# Minibinder substitutions against translationally controlled tumor protein

The target was a translationally controlled tumor protein homolog from Pancrustacea, a member of a family widely conserved among eukaryotes.

Target sequence: MRIYKDIITGDEMFSDTYKMKLVDEVIYEVTGKLVTRTHGDVQIEGFNPSAEEADEGTDAATESGVDIVLNHRLMETYAFGDKKSYTLYLKDYMKKLVAKLEETAPDQVDVFKTNMNKVMKDILGRFKELQFFTGESMDCDGMVAMCEYRDINGVSTPVMMFFKHGLLEEKF

The starting design was a helical minibinder of 71 residues: SPEQQMKNHMPKLVQIMSDNGVSPRAIRKYYRILFKRLQALIAARKTVREMKRDLMALVKELIAEFKAANQ

Predicted starting complex, target first:
């Protein structure tokens, strides 16, 4: 199993346990699903006041959302009030990724810029349809992942997008 | 839930900062501060009304800090 971490913040973002593909050599598209689940084991029953009402412990421990978000403790952010604010984030973030790539694989920088510029145009064209997520630290100076819903075989399906060059892969 | 109501309120706080001239880069930093404050207020079991009041006071302080730093 591989864990993908943000190279800037160290936050865990996702793992290779989902259907994923690489798009334009720069974006991992990771297919999620909507889930509702109960936190941990609830072992109190019968004679405890907290166990008398079926919903009391269950409601307090219930969570819903995209499985990727819940599994990796991703945090939805509303820090981008408009397309201009998000565009500025992307430009700032791309500069960080280019700087890293110049150190590690400088011969790939021109191709990376070309592919990212294409992807950034596509993403900005869909800005209003996107949800944005940071890792657990809530640091928007690192990677902000995106989520949109796609119709896959007639089912509205959450697809999350992560920048390949902002990730460190760790084998487990 | 109170947590969901407050998460739905966060875009309004961002808009207030933007309307008062706070830069997008500063808003990214201030949003983290506001969200951590929200988590503390939820843990302290504050009401939605109390949380909105507390966060609005913090927004006003952040706007003032931004304007003072950019004079």
């Amino acid at each position: 199993m591989r864990i993908y971490k943000d190279i800037i913040t160290g936050d865990e973002m996702f793992s290779d346990t989902y259907k994923m593909k690489l798009v334009d050599e720069v974006i991992y598209e990771v297919t999620g699903k909507l889930v509702t689940r109960t936190h941990g084991d609830v072992q109190i029953e019968g004679f405890n006041p907290s166990a008398e009402e079926a919903d009391e412990g269950t409601d307090a421990a219930t969570e819903s959302g995209v499985d990727i978000v819940l599994n990796h403790r991703l945090m939805e952010t509303y820090a981008f009030g408009d397309k201009k604010s998000y565009t500025l984030y992307l430009k700032d973030y791309m500069k960080k990724l280019v700087a890293k790539l110049e150190e590690t694989a400088p011969d790939q920088v021109d191709v990376f810029k070309t592919n990212m510029n294409k992807v950034m145009k596509d993403i900005l064209g869909r800005f209003k349809e996107l949800q944005f997520f940071t890792g657990e630290s809530m640091d928007c100076d690192g990677m902000v992942a995106m989520c949109e819903y796609r119709d896959i075989n007639g089912v509205s399906t959450p697809v999350m997008m992560f920048f390949k060059h902002g990730l460190l892969e760790e084998k487990f | 839930s109170p947590e969901q109501q407050m998460k739905n309120h966060m875009p309004k706080l961002v808009q207030i900062m933007s309307d008062n001239g706070v830069s997008p880069r500063a808003i990214r930093k201030y949003y983290r501060i506001l969200f951590k404050r929200l988590q503390a207020l939820i843990a302290a079991r504050k009401t939605v009304r109390e949380m909105k009041r507390d966060l609005m006071a913090l927004v006003k302080e952040l706007i003032a800090e931004f304007k003072a730093a950019n004079q």

The site comprised a target loop from Met75 to Gly81, a second loop from Ser137 to Asp141, and a helix bearing Ser85, Leu88, Tyr89 and Asp92. All structures and binding outcomes described here were computed, not measured. Each trial was made on the baseline, meaning the best design up to that point, and was compared with it.

## The binder's first and second helices

Note on Ile27→Val, the first trial: predicted binding went down. Both side chains, on the binder's second helix, only grazed target Ala79, but farther along that helix Lys36 lost its contact with target Met138. Valine is smaller and less suited to a helix, which may have mattered, though the local contacts did not explain the loss. The starting design remained the baseline.

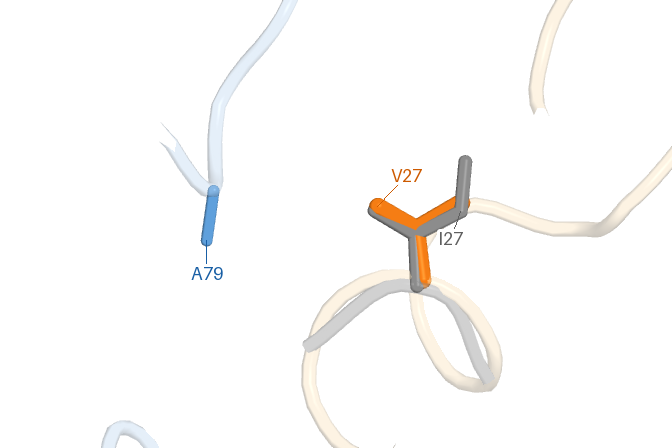
Ile27→Val beside target Ala79, with the old side chain in gray, the new one in orange and target residues in blue. Dashes in these pictures mark polar contacts in a single prediction; the text counts only contacts that most of the models share.

Binding was evaluated for Val14→Glu + Ser23→Asp + Val59→Leu, which hurt it severely in the prediction. Val14, on the first helix, had lightly touched target Tyr78, Ala79 and Gly81, while Ser23 in a loop and Val59 on the third helix had no consistent partners on the target. The variant could not be placed reliably and was dropped. A carboxylate may have been unwelcome beside that largely nonpolar stretch, but the three substitutions could not be separated.

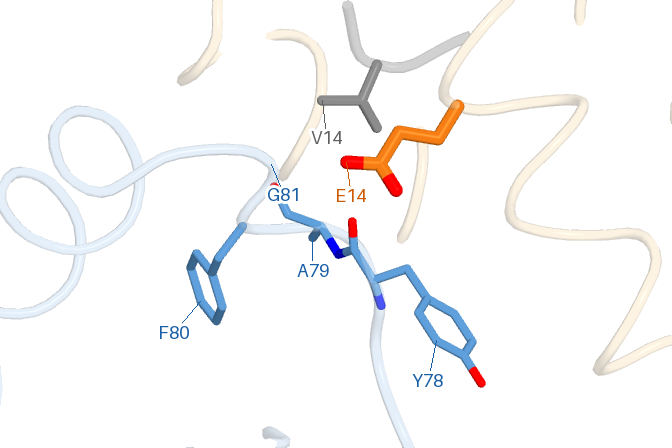
Val14→Glu with target Tyr78, Ala79, Phe80 and Gly81.

Applied to this binder, Pro11→Ile + Pro24→Ile + Gln39→Thr was predicted to be highly detrimental. All three positions had been in contact: Pro11 with target Tyr78, Pro24 with target Ser85 and Leu88, and Gln39 with target Met138. No trustworthy binding arrangement emerged, and the set was discarded. Proline often suits the start of a helix, where Pro24 sat, so replacing it was one possible cause.

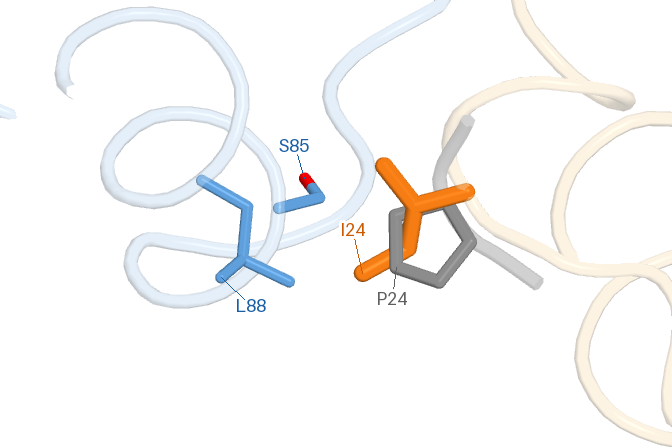
Pro24→Ile with target Ser85 and Leu88.

The computed outcome of Arg28→Glu was a large loss. From the second helix, Arg28 had lain against target Phe80, Tyr89 and Cys140 and formed a salt bridge with Asp92. Glutamate kept only Phe80 and Cys140. Binder Tyr31 gained a contact with target Met138, but binder Arg25 lost Leu88 and Lys36 lost Met138. Reversing the charge near an aspartate probably replaced attraction with repulsion, and arginine stayed.

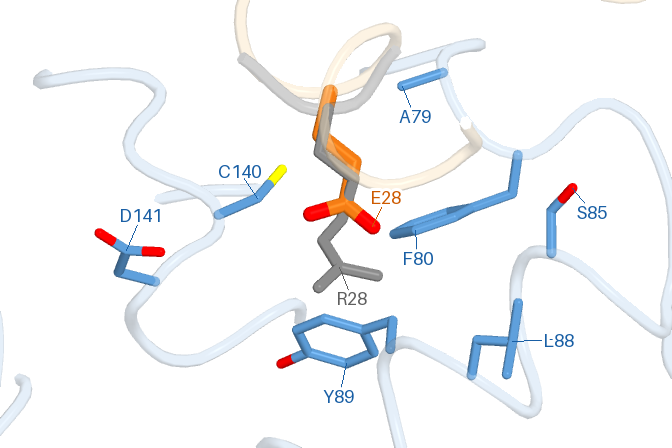
Arg28→Glu among target Ala79, Phe80, Ser85, Leu88, Tyr89, Cys140 and Asp141.

Against the target, Pro11→Lys made for a better binder in the prediction. Lysine rested against target Tyr78 as proline had, and its neighbors became more involved: binder Lys7 reached Tyr78 and Val14 settled against target Ala79. Proline within a helix interrupts backbone hydrogen bonding, so removing it may have let the first helix present its face more evenly. This design became the baseline.

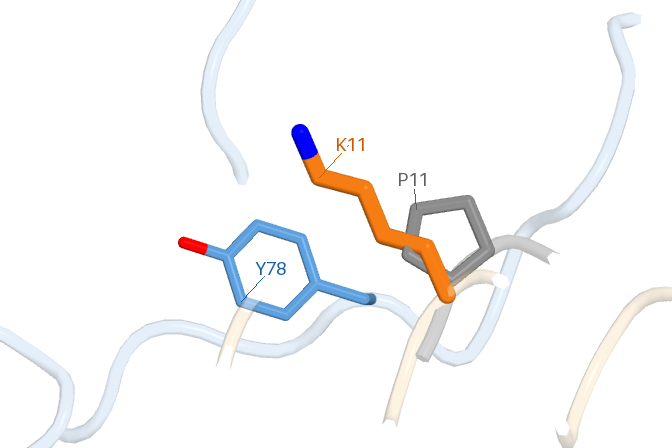
Pro11→Lys beside target Tyr78.

## Around target Met138, Phe47 and Phe80

With Arg32→Lys, the modelled binder appeared to bind about as tightly. Arg32, on the second helix, had touched target Met138 and donated a hydrogen bond to the backbone of Ser137. Lysine preserved the Met138 contact without the bond, suggesting that a long side chain alongside the methionine was sufficient. The baseline kept arginine.

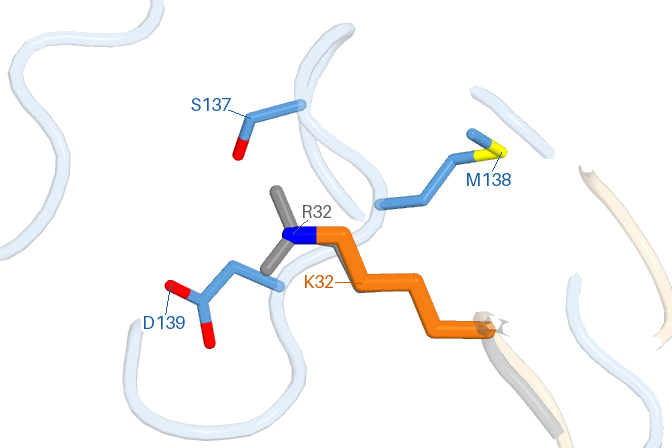
Arg32→Lys with target Ser137, Met138 and Asp139.

Note on Glu3→Leu + Phe35→Tyr + Ile42→Glu: predicted binding fell. In the baseline, all three binder residues met target Phe47, in a stretch outside the main site, and Phe35 also touched Pro49, Met75 and Met138. Tyr35 retained just the methionines, while Leu3 and Glu42 made no lasting contact. Whether the loss came from leaving Phe47 or from another effect of these side chains could not be told from this trial. None was adopted.

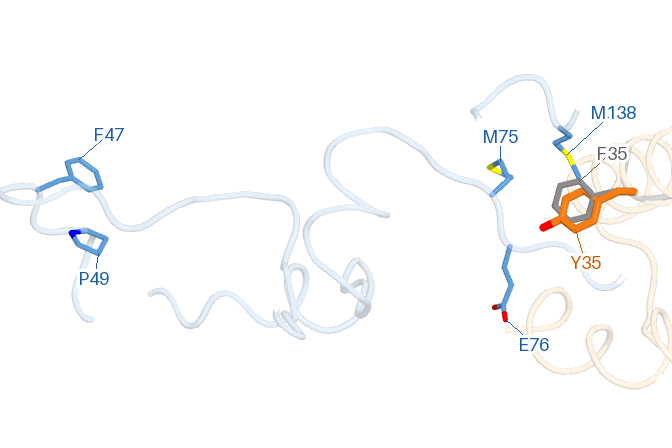
Phe35→Tyr with target Phe47, Pro49, Met75, Glu76 and Met138.

Binding was evaluated for Arg28→Tyr, which weakened it in the model. The ring contacted target Phe80, Tyr89 and Cys140, as arginine had, and added Ala79. However, the salt bridge to Asp92 disappeared, the binder shifted on the target, and binder Arg25 came away from Leu88. Aromatic contact apparently could not substitute for the positive charge, so the baseline stood.

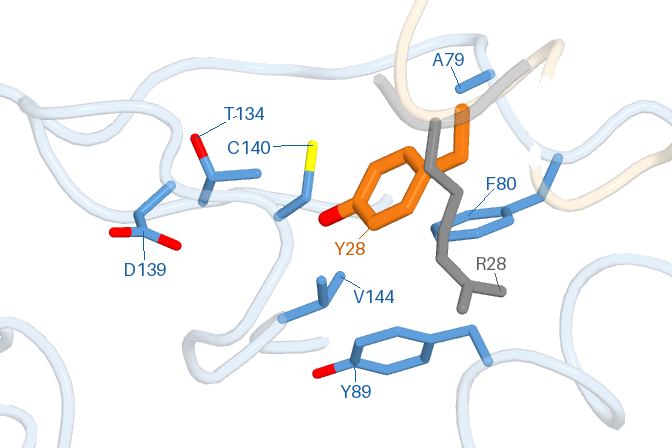
Arg28→Tyr among target Ala79, Phe80, Tyr89, Thr134, Asp139, Cys140 and Val144.

Applied to the baseline, Val14→Ala + Ile27→Met + Phe35→Tyr was predicted to be strongly detrimental. Val14 had sat against target Ala79, with Ile27 brushing the same residue, while Phe35 lay by Phe47, Pro49, Met75 and Met138. The variant had no dependable position on the target and was set aside. Altering both neighbors of Ala79 may have spoiled a close fit, although Tyr35 could also have contributed.

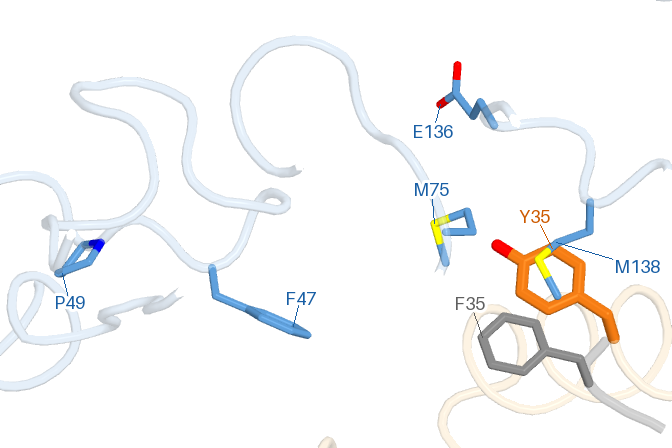
Phe35→Tyr with target Phe47, Pro49, Met75, Glu136 and Met138.

## The edge facing target Phe47 and Met75

The predicted outcome of Gln39→Lys was essentially no change. Late in the second helix, glutamine had only skimmed target Phe47 and Met75, and lysine skimmed Met138 instead. One marginal contact replaced another, as might be expected of flexible polar side chains at a rim. Gln39 was retained.

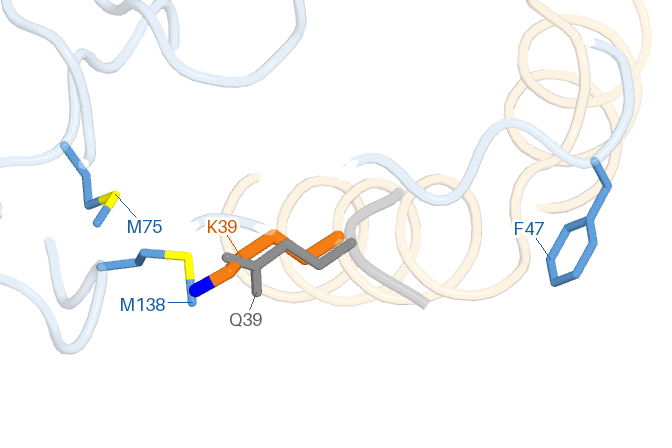
Gln39→Lys near target Phe47, Met75 and Met138.

Against the target, Ile42→Glu by itself made for a binder of about the same predicted strength. Isoleucine, toward the end of the second helix, had leaned on target Phe47, whereas glutamate found no regular partner. That hydrophobic contact therefore seemed dispensable, and Glu42 alone was unlikely to explain the earlier loss with Leu3 and Tyr35. The baseline was unchanged.

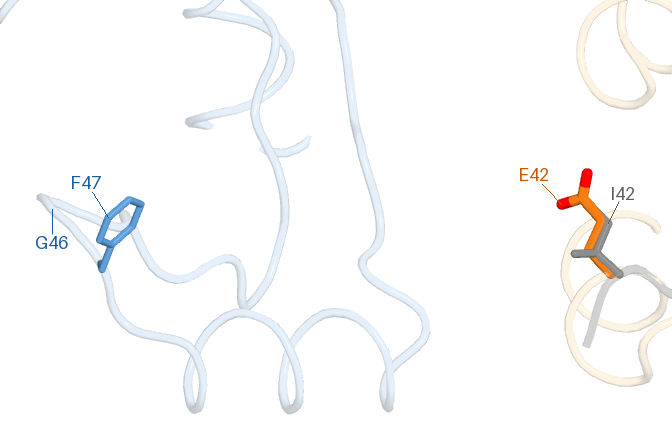
Ile42→Glu near target Gly46 and Phe47.

With Glu3→Gln, the binder appeared in the model to hold the target about as well. Removing this charge near the start of the first helix also ended the residue's contact with target Phe47, again suggesting that Phe47 contributed little. Suspicion for that same earlier loss moved toward Tyr35, although neither it nor Leu3 had been tested alone. Glu3 stayed.

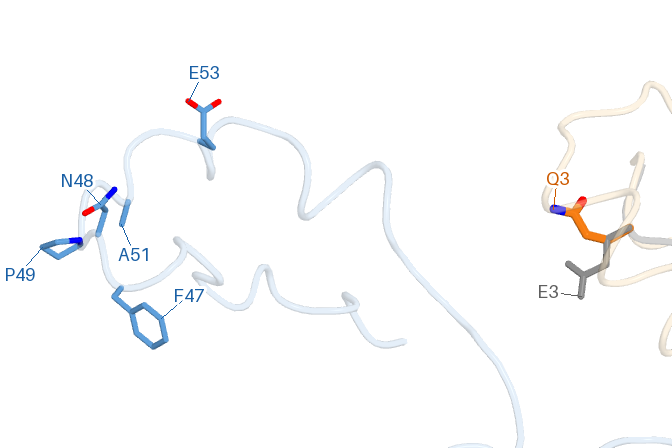
Glu3→Gln near target Phe47, Asn48, Pro49, Ala51 and Glu53.

Note on Phe35→Arg: predicted binding went up. Arginine gave up the ring's contacts with target Phe47, Pro49 and Met75 and kept Met138. Meanwhile, binder Arg28 gained a salt bridge to target Asp141. A flexible side chain may have let the second helix seat better against the Met138 loop, and a positive charge may have suited the acidic residues nearby. The substitution was carried into the baseline.

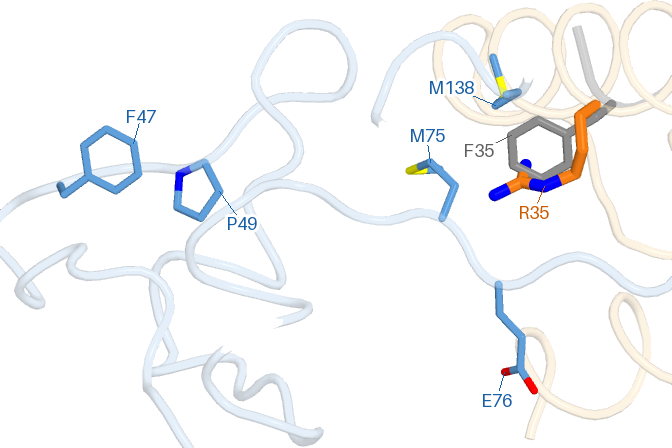
Phe35→Arg with target Phe47, Pro49, Met75, Glu76 and Met138.

## Along the target's Tyr78 loop and adjoining helix

Binding was evaluated for Met10→Leu + Arg35→Gln + Leu41→Met, which improved it in the prediction. Gln35 stayed against target Met138 and added a hydrogen bond to the backbone of Glu76. Leu10 grazed target Tyr78 just as methionine had, and position 41 had no persistent target contact with either residue. The new bond was the most visible explanation, but effects within the binder from the other two substitutions could not be excluded. All three entered the baseline, so a charge at position 35 was evidently not required.

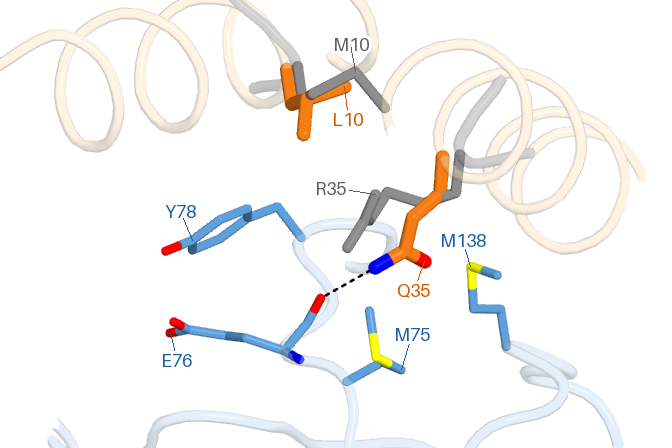
Arg35→Gln and Met10→Leu with target Met75, Glu76, Tyr78 and Met138.

Applied to this design, Arg25→Glu + Tyr31→Val + Gln39→Lys was predicted to be detrimental. Arg25 had touched target Leu88 and paired with Asp92, whereas glutamate put a like charge beside that aspartate. Tyr31 had lain along target Thr77, Tyr78 and Ala79 and hydrogen-bonded to the Tyr78 backbone, while valine reached only Ala79. Lys39 kept only a faint contact with target Met138.

Elsewhere, binder Leu10 and Ile27 gained contacts with Tyr78 and Ala79, respectively, but Val14 lost Ala79, Arg28 lost Asp141 and Gln35 lost Met138. Since Lys39 had been neutral on an earlier baseline, the other two substitutions were the likelier causes, in unknown proportion. The set was not kept.

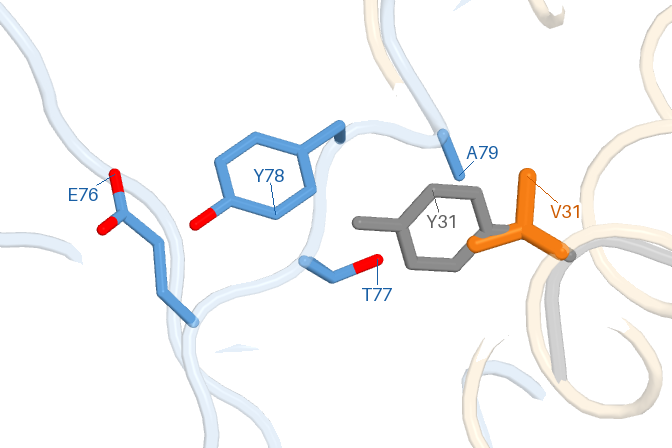
Tyr31→Val along target Glu76, Thr77, Tyr78 and Ala79.

The modelled outcome of Arg28→Gln was a loss. Glutamine held on to target Phe80 but gave up Tyr89, Cys140 and the salt bridges to Asp92 and Asp141, while binder Val14 lost Ala79. Together with the glutamate and tyrosine results, this suggested that the position benefited from both the reach and the charge of arginine, which remained.

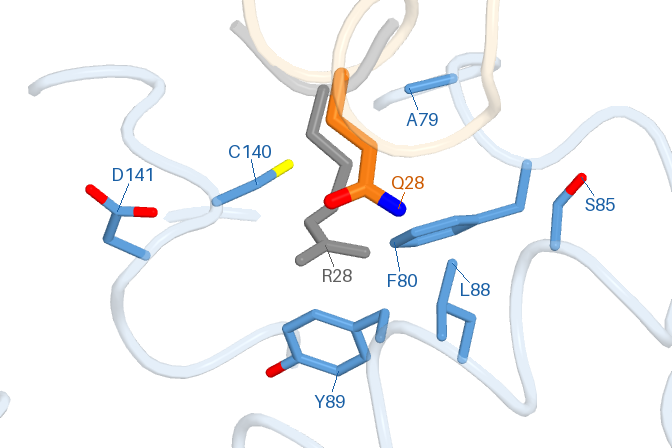
Arg28→Gln among target Ala79, Phe80, Ser85, Leu88, Tyr89, Cys140 and Asp141.

Against the target, Lys11→Ile made for a binder with about the same predicted affinity. Both side chains lay against target Tyr78, so the earlier gain probably owed more to removing proline than to adding charge. The result also pointed toward Pro24→Ile or Gln39→Thr as the trouble in the third trial, although the background differed. Lys11 stayed in the baseline.

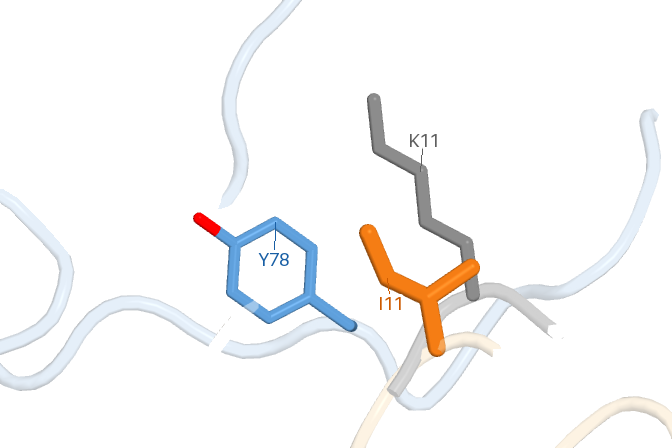
Lys11→Ile beside target Tyr78.

## The interface as a whole

The best design carried Met10→Leu + Pro11→Lys + Phe35→Gln + Leu41→Met. It was predicted to bind far better than the start, with a confidently modelled interface.

Final sequence: SPEQQMKNHLKKLVQIMSDNGVSPRAIRKYYRILQKRLQAMIAARKTVREMKRDLMALVKELIAEFKAANQ

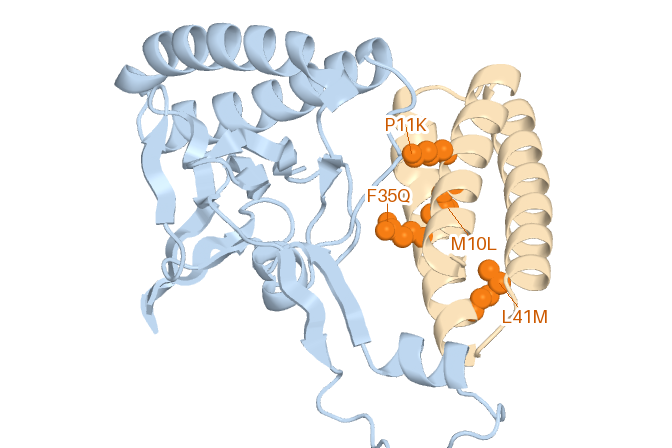
The final complex, with the target in pale blue, the binder in pale orange and the side chains that differ from the start as orange spheres.

The predictions favored an interface carried by the binder's second helix. The clearest preference was for arginine at position 28, lying against target Phe80, Tyr89 and Cys140 and pairing with Asp92 and Asp141. Arg25 beside target Asp92, Tyr31 along the Tyr78 loop and Pro24 against Ser85 and Leu88 also looked worth preserving, though they were only changed in combinations. Beside target Met138, position 32 accepted either long basic residue, and position 35 favored a flexible polar one, with the best design's glutamine reaching the Glu76 backbone.

On the first helix, the predictions favored lysine or isoleucine at position 11 against target Tyr78, supported in the final model by Lys7, which touched Tyr78 and formed a salt bridge with Glu76. Binder Val14 and Ile27 were best left as they were around target Ala79. The predictions argued against acidic residues facing target Asp92, uncharged replacements for Arg28, proline at position 11 and, less certainly, tyrosine at position 35, and they gave little reason to pursue contacts with target Phe47.